The target is an Asl1-like glycosyl hydrolase catalytic domain-containing protein from the Pseudomonas syringae group, and the binder is a nanobody.

Target sequence: MARCLLHSVPGHEPGRDPRIDYLAFHWYDYGLSGMLDRLSKYGKPFWVTEFANWHALDDGMQIDSVEKQKQQMADMVATLEQRADVFRYAWFTGRMNPDPHFSSLLNNEGQLTELGQYYLSLPHSE

Starting nanobody, the first template: QVQLVESGGGLVQSGDSLRLSCTASGRTSDIHYMGWYRQAPGKRRELVADISSNGIPAYADSVKGRFTISRDNTKDTVYLQMNSLKPEDTAVYYCNAKDTYYPRPYWGKGTQVTVSS

Folding the sequences together gives this model.
């Protein structure tokens, strides 16, 4: 089930327009690209402050393996990276326990998980 | 409305290969995922493989390394190359599509794959 927390976050950067309003939100399901398209009508850049796919409905689309989450991560990162209106994004999460959707980048010993290694391998802009 | 048509199923022997195809028609511009699920008698329908419009695949653990999914976005067609087939791969294989906006998935009618022993 989609989880979206939408709010506007003022930004401030030296040597630039000191007031840039961002649409900041969390996204935890399929449909990121469509949501970004619908929100683009507000004319503000995006800050996706948390994202992963935590789809748990018993409909055959559950994210219940690291392979499924790797696909979701790579696909959502590709979507975010190809858009000029995305300012920043941050994967959720570093570590969680229990981790039923395989979204942790670190294990209990502070080492990169399979997902964490995969995340570092993806094309990222700064 | 999206319609999905599968082809390529059949009866083969263990160790053989098959290639499934699925073509989407209708309002295909909104399709983000295309892929394959399978259902053996008495079992739940399970993901075999899917691939996003960005070319990013996912595979079930049981088929990884043996099956390869690919997609031709210009033809709205997804392919499943199934190598080293085993009797455990016997199932009805269903094409699946999911659109960009998180709606219900679309399903094909299915094609039988039978791997004899």
């Amino acid at each position: 089930m989609a989880r979206c927390l939408l709010h506007s976050v003022p930004g401030h950067e030296p040597g630039r327009d000191p007031r840039i309003d961002y649409l900041a939100f969390h996204w935890y399901d399929y449909g990121l690209s469509g949501m970004l398209d619908r929100l683009s009508k507000y004319g503000k850049p995006f800050w996706v402050t948390e994202f992963a796919n935590w789809h748990a409905l018993d409909d055959g689309m559950q994210i219940d393996s690291v392979e499924k989450q790797k696909q979701q991560m790579a696909d959502m990162v590709a979507t975010l990276e190809q858009r000029a209106d995305v300012f920043r994004y941050a994967w959720f999460t570093g570590r969680m326990n229990p981790d039923p959707h395989f979204s942790s980048l670190l294990n209990n010993e502070g080492q990169l998980t399979e997902l964490g290694q995969y995340y570092l391998s993806l094309p990222h802009s700064e | 409305q999206v319609q999905l048509v599968e082809s390529g199923g059949g009866l083969v022997q263990s160790g053989d290969s098959l290639r499934l195809s699925c073509t989407a028609s209708g309002r295909t511009s909104d399709i983000h995922y295309m892929g394959w699920y399978r259902q053996a008698p008495g079992k739940r329908r399970e993901l075999v493989a899917d691939i996003s419009s960005n070319g990013i695949p996912a595979y079930a653990d049981s088929v990884k390394g043996r099956f390869t999914i690919s997609r031709d976005n210009t033809k709205d067609t997804v392919y499943l190359q199934m190598n080293s087939l085993k009797p455990e791969d016997t199932a009805v294989y269903y094409c699946n599509a999911k659109d960009t906006y998180y709606p219900r998935p679309y399903w094909g009618k299915g094609t039988q794959v039978t791997v004899s022993s």

Every structure and binding outcome described here is computed by a model, not measured in a laboratory.

The first variant carries a single edit in CDR2, S52->G. It is predicted to bind far worse than the template, which stays as it was. In the template, S52 hydrogen-bonds the target's D75, a helix residue. Glycine has no side chain to make that bond, which probably contributes to the loss, and the model can't place this variant reliably.

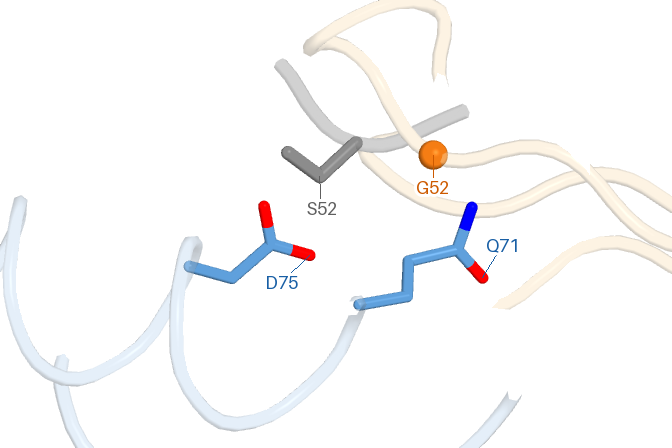
Close-up of the S52->G edit, old side chain in gray, new one in orange, with the target's Q71 and D75 in blue. Throughout, dashed lines are the polar contacts of just the one model drawn; the description keeps to bonds found in a majority of the models.

The next variant has one edit, also in CDR2: I56->S. It is predicted to bind far worse, so the template is unchanged. I56 packs against the target's Q71, A74 and D75, while its backbone hydrogen-bonds Q71. Serine is smaller and more polar, so it likely gives up much of that greasy packing. No dependable placement emerges for the variant.

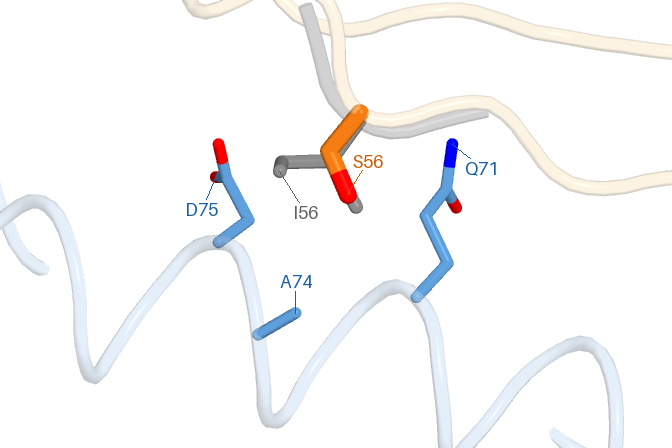
Close-up of the I56->S edit, laid onto the earlier design's pose, with the target's Q71, A74 and D75.

Four edits come together next: S52->A, N54->Y and Y59->R in CDR2, and K98->T in CDR3. This variant is predicted to bind far worse, and the template stays. S52 and N54 both hydrogen-bond the target's D75; N54 also bonds T79 and packs on A78. K98 packs on M61, and Y59 only grazes E67. Alanine can't replace serine's hydrogen bond, a likely part of the problem, but the four edits can't be separated and the modelled pose is uncertain.

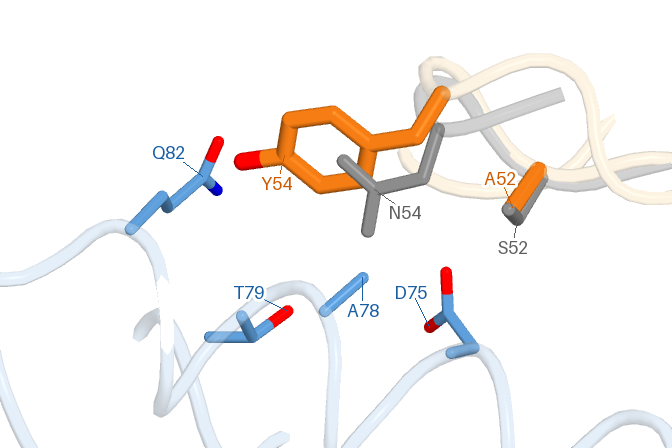
Close-up of the N54->Y and S52->A edits, laid onto the earlier design's pose, with the target's D75, A78, T79 and Q82.

Another variant combines Y33->W in CDR1, Y59->V in CDR2, and K98->R and Y102->H in CDR3. It is predicted to bind worse, and the template holds. Y33 packs on the target's Y30 and hydrogen-bonds Q72 and D75, while Y102 packs on D29. Tryptophan keeps the aromatic bulk but lacks tyrosine's hydroxyl, which may cost some of that bonding. Without a trustworthy pose, the blame can't be assigned to any one edit.

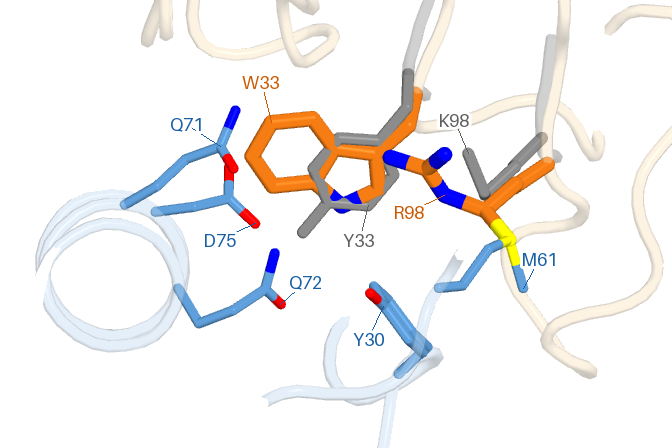
Close-up of the Y33->W and K98->R edits, with the target's Y30, M61, Q71, Q72 and D75.

The following variant pairs I56->V in CDR2 with Y101->W in CDR3. It is predicted to bind worse, leaving the template in place. Valine is still greasy but smaller than isoleucine, so it may fill the space beside the target's Q71, A74 and D75 less fully. Y101 packs on G34 and R38, and its replacement may matter just as much. The model offers no clear view of the new contacts.

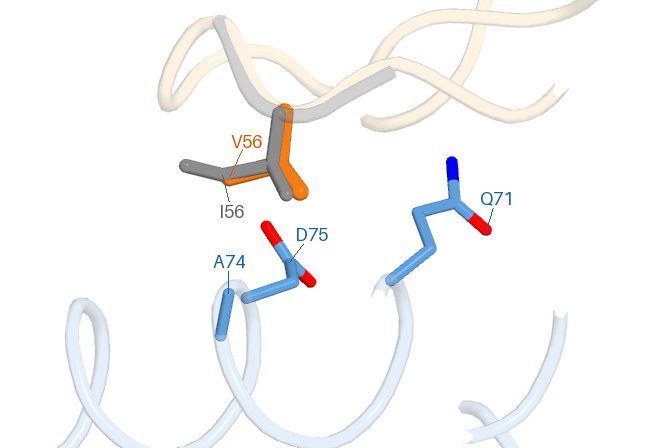
Close-up of the I56->V edit, with the target's Q71, A74 and D75.

Next come Y33->F in CDR1, D50->N and P57->K in CDR2, and Y102->W in CDR3. Together they are predicted to bind worse, and the template remains. Phenylalanine lacks the hydroxyl that lets Y33 hydrogen-bond the target's Q72 and D75, a plausible reason for some of the loss. D50 hydrogen-bonds Q71, and asparagine removes its negative charge. P57 hardly meets Q71 in the template. The variant's own pose is unsettled, so the shares stay unknown.

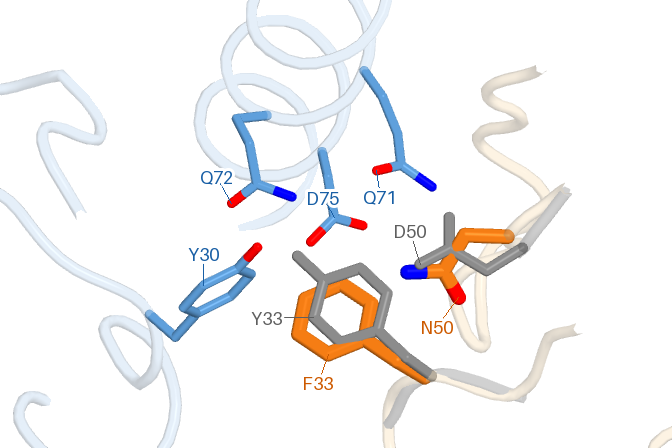
Close-up of the Y33->F and D50->N edits, laid onto the earlier design's pose, with the target's Y30, Q71, Q72 and D75.

A single CDR2 edit follows, D50->R. This variant is predicted to bind far worse, and the template is kept. D50 is a compact acid that hydrogen-bonds the target's Q71. Arginine is much larger and carries the opposite charge, so it is probably a poor stand-in here. The model again fails to commit to a placement.

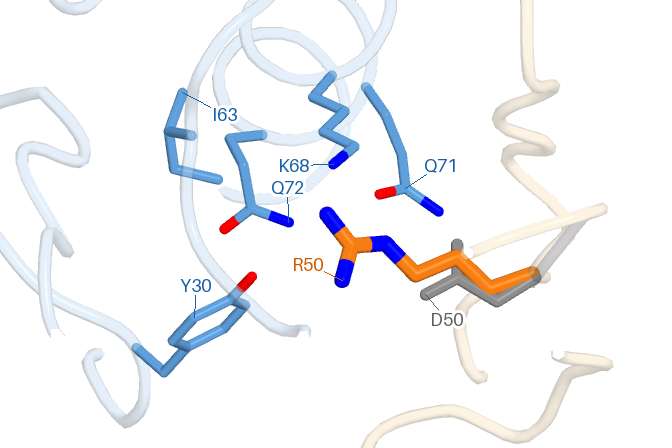
Close-up of the D50->R edit, laid onto the earlier design's pose, with the target's Y30, I63, K68, Q71 and Q72.

The next variant makes one CDR2 edit, I56->Y. It is predicted to bind worse, so the template doesn't change. Here the whole binder is modelled in a different position: Y56 packs on the target's W54 and A56 and hydrogen-bonds H101, instead of meeting Q71, A74 and D75. Tyrosine's larger, more polar side chain may simply not suit the place that isoleucine occupies.

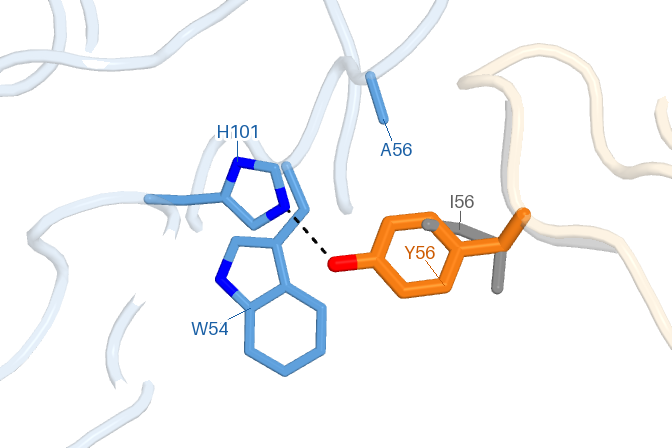
Close-up of the I56->Y edit, the old binder laid onto the new pose, with the target's W54, A56 and H101.

Two edits come next, A58->L in CDR2 and Y102->H in CDR3. This variant is predicted to bind better and becomes the new template. A58 packs only on the target's Q71, whereas L58 reaches E67, K68 and Q71, and the larger greasy side chain probably helps. H102 loses the packing on D29 that Y102 had. Framework contacts disappear too: Y37 with G60, and R44's salt bridge with D58. The gain belongs to the pair, since neither edit is tested alone.

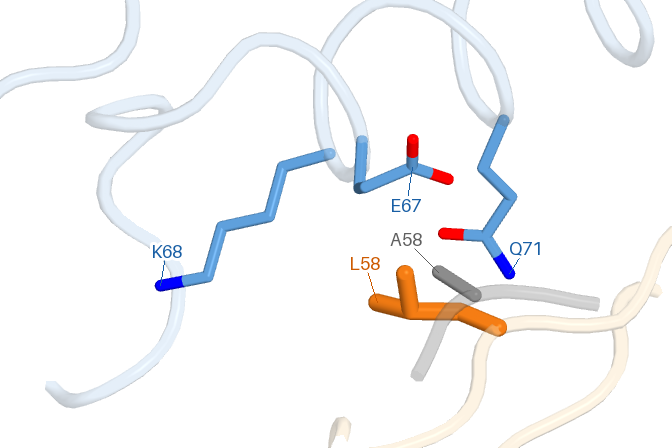
Close-up of the A58->L edit, with the target's E67, K68 and Q71.

From this template, the next variant combines Y33->F in CDR1 with L58->A in CDR2. It is predicted to bind far worse, and the template stands. Y33 packs on the target's Y30 and hydrogen-bonds Q72; phenylalanine can't make that bond. Alanine at 58 also cuts back the side chain that covers E67, K68 and Q71. Either change could plausibly hurt, and no reliable pose shows which matters more.

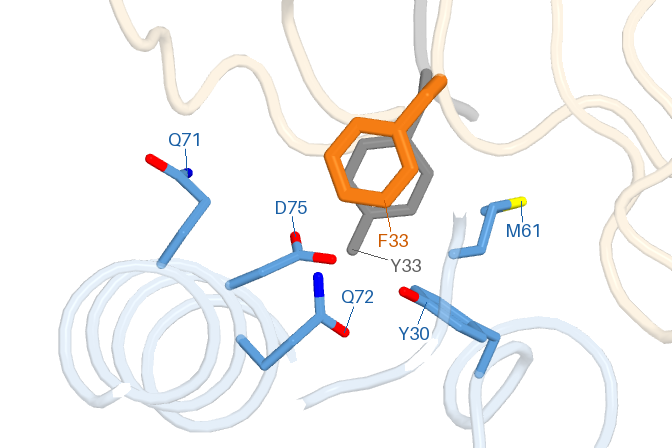
Close-up of the Y33->F edit, with the target's Y30, M61, Q71, Q72 and D75.

One CDR3 edit follows, T100->I. It is predicted to bind worse, and the template is retained. T100 makes only light contact with the target's Y30, G31 and G34, and I100 still brushes Y30 and G31. Such a small change in contacts doesn't explain the result.

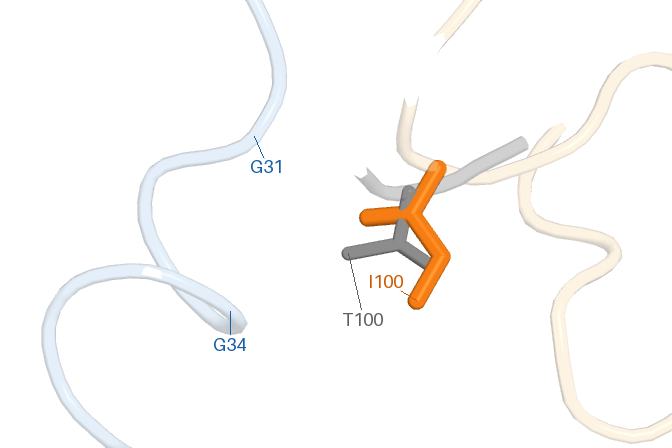
Close-up of the T100->I edit, with the target's G31 and G34.

The next variant makes four edits: S52->F and L58->I in CDR2, and T100->S and Y101->F in CDR3. It is predicted to bind far worse, so the template continues. Phenylalanine can't supply S52's hydrogen bond to the target's D75, which is a likely contributor. L58 packs on E67, K68 and Q71, and Y101 on G34 and R38, but with the new pose in doubt, their roles can't be told apart.

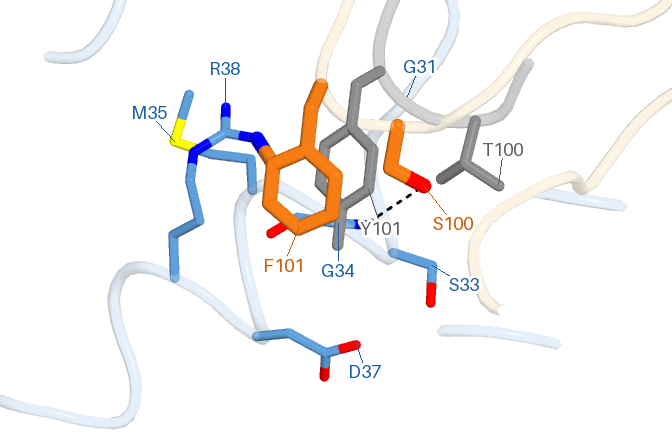
Close-up of the Y101->F and T100->S edits, with the target's G31, S33, G34, M35, D37 and R38.

A lone CDR3 edit comes next, P103->K. This variant is predicted to bind better and takes over as the template. P103 packs on the target's M61; K103 packs on D29 instead. A positive side chain beside an acidic residue is a favorable match, which may explain the gain. Elsewhere, Y33 adds packing on Q71 while Y101 loses its packing on G34.

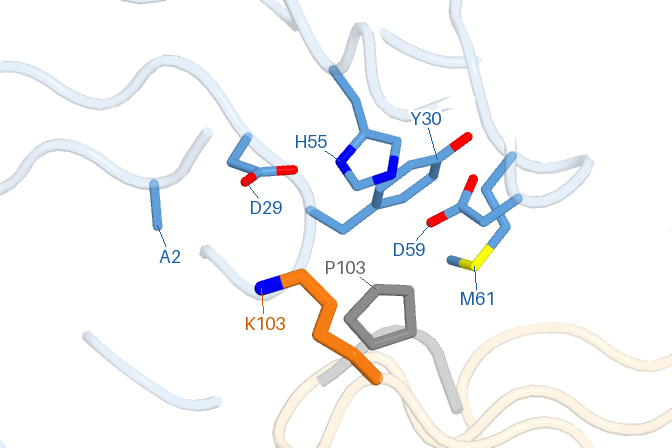
Close-up of the P103->K edit, with the target's A2, D29, Y30, H55, D59 and M61.

Another group of four follows: N54->Y, I56->H and L58->M in CDR2, and T100->Y in CDR3. It is predicted to bind far worse, and the template is unchanged. Y100 packs on the target's Y30, H55 and M61, and H56 hydrogen-bonds D75. Yet Y54 loses N54's hydrogen bonds to D75, H56 no longer packs on Q71, and M58 no longer packs on E67. Placing polar histidine where isoleucine packed may be part of the cost, but the contacts don't fully account for so large a drop.

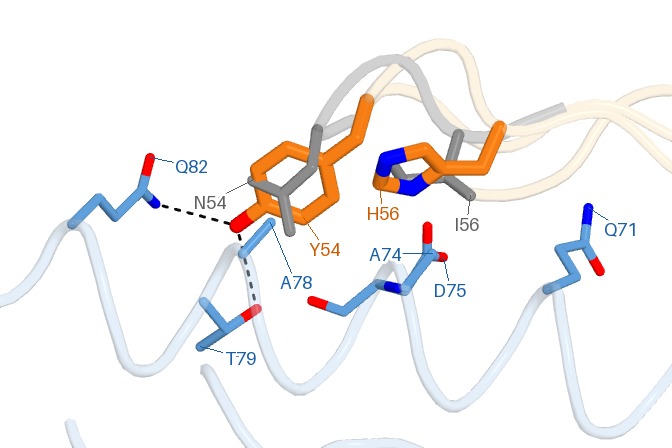
Close-up of the N54->Y and I56->H edits, with the target's Q71, A74, D75, A78, T79 and Q82.

The next variant pairs I56->L in CDR2 with K103->R in CDR3. It is predicted to bind far worse, and the template stays. R103 forms a salt bridge with the target's D29 and packs on Y30. L56, however, just touches Q71 and D75, and its backbone hydrogen bond to Q71 is gone. N54 also loses its packing on A78. The new charge pair probably doesn't repay the losses around position 56, though the two edits aren't separated.

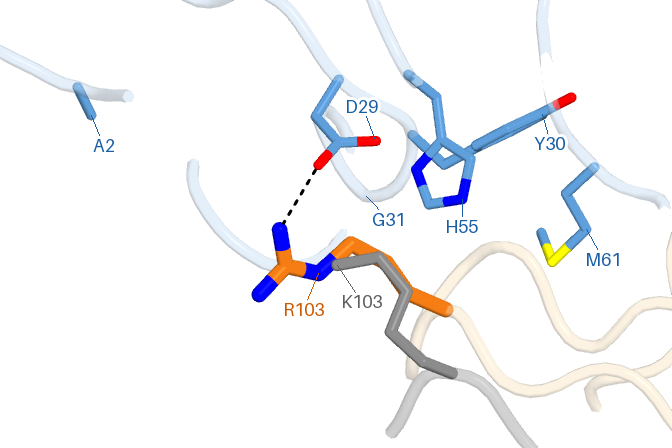
Close-up of the K103->R edit, with the target's A2, D29, Y30, G31, H55 and M61.

The next variant joins S53->K in CDR2 with K98->Y, H102->Y and R104->K in CDR3. It is predicted to bind better and becomes the template. K98 packs on the target's M61; Y98 packs on both M61 and Y30, and Y33 now meets M61 as well. An aromatic side chain suits these neighbors, a likely source of the gain. Positions 53, 102 and 104 show no lasting target contact before or after, so any contribution from them is unclear.

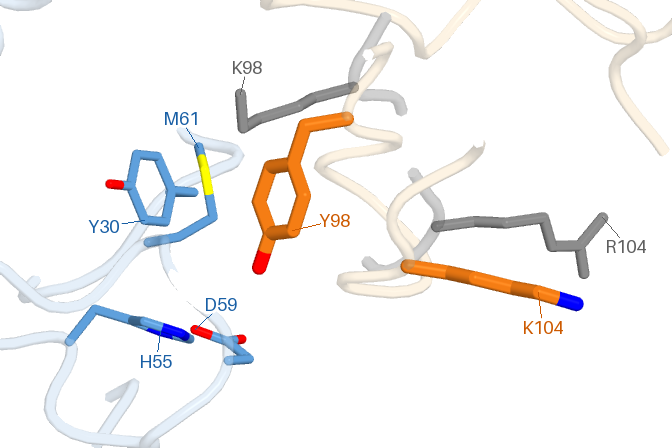
Close-up of the K98->Y and R104->K edits, with the target's Y30, H55, D59 and M61.

That variant is the overall best, predicted to bind far better than the starting design. Position 102 is back to its original tyrosine.

Final nanobody: QVQLVESGGGLVQSGDSLRLSCTASGRTSDIHYMGWYRQAPGKRRELVADISKNGIPLYADSVKGRFTISRDNTKDTVYLQMNSLKPEDTAVYYCNAYDTYYKKPYWGKGTQVTVSS

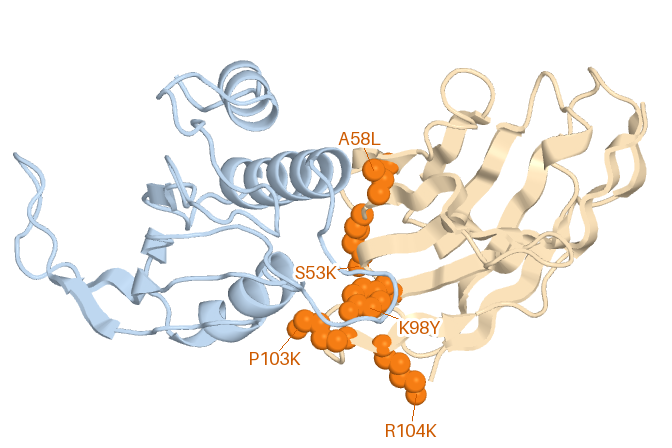
The whole final complex, target in pale blue and binder in pale orange, with side chains that differ from the start as orange spheres.

What does this target want from a binder? The predictions favor a CDR2 that lies along the helix containing Q71, A74 and D75. Position 56 needs isoleucine: serine and tyrosine each do worse alone, and valine, leucine and histidine appear only in losing combinations. Position 52 needs a small side chain that can hydrogen-bond D75, as serine does. Position 50 favors aspartate beside Q71, and arginine should be avoided. N54 bonds D75, T79 and Q82, and tyrosine there appears only in losing groups. Leucine at 58 looks useful against E67, K68 and Q71, though its effect is never isolated.

Around the loops, the predictions favor tyrosine at 33, which combines aromatic packing with hydrogen bonds to Q72 and D75. Tyrosine at 98 seems to suit Y30 and M61, again without a separate test. Lysine at 103, near D29, has the clearest support, because that edit helps on its own. Threonine at 100 is better left alone than changed to isoleucine. Finally, D30 and H32 contact R38 and D75 in the final model, but neither is ever varied, so their importance remains open.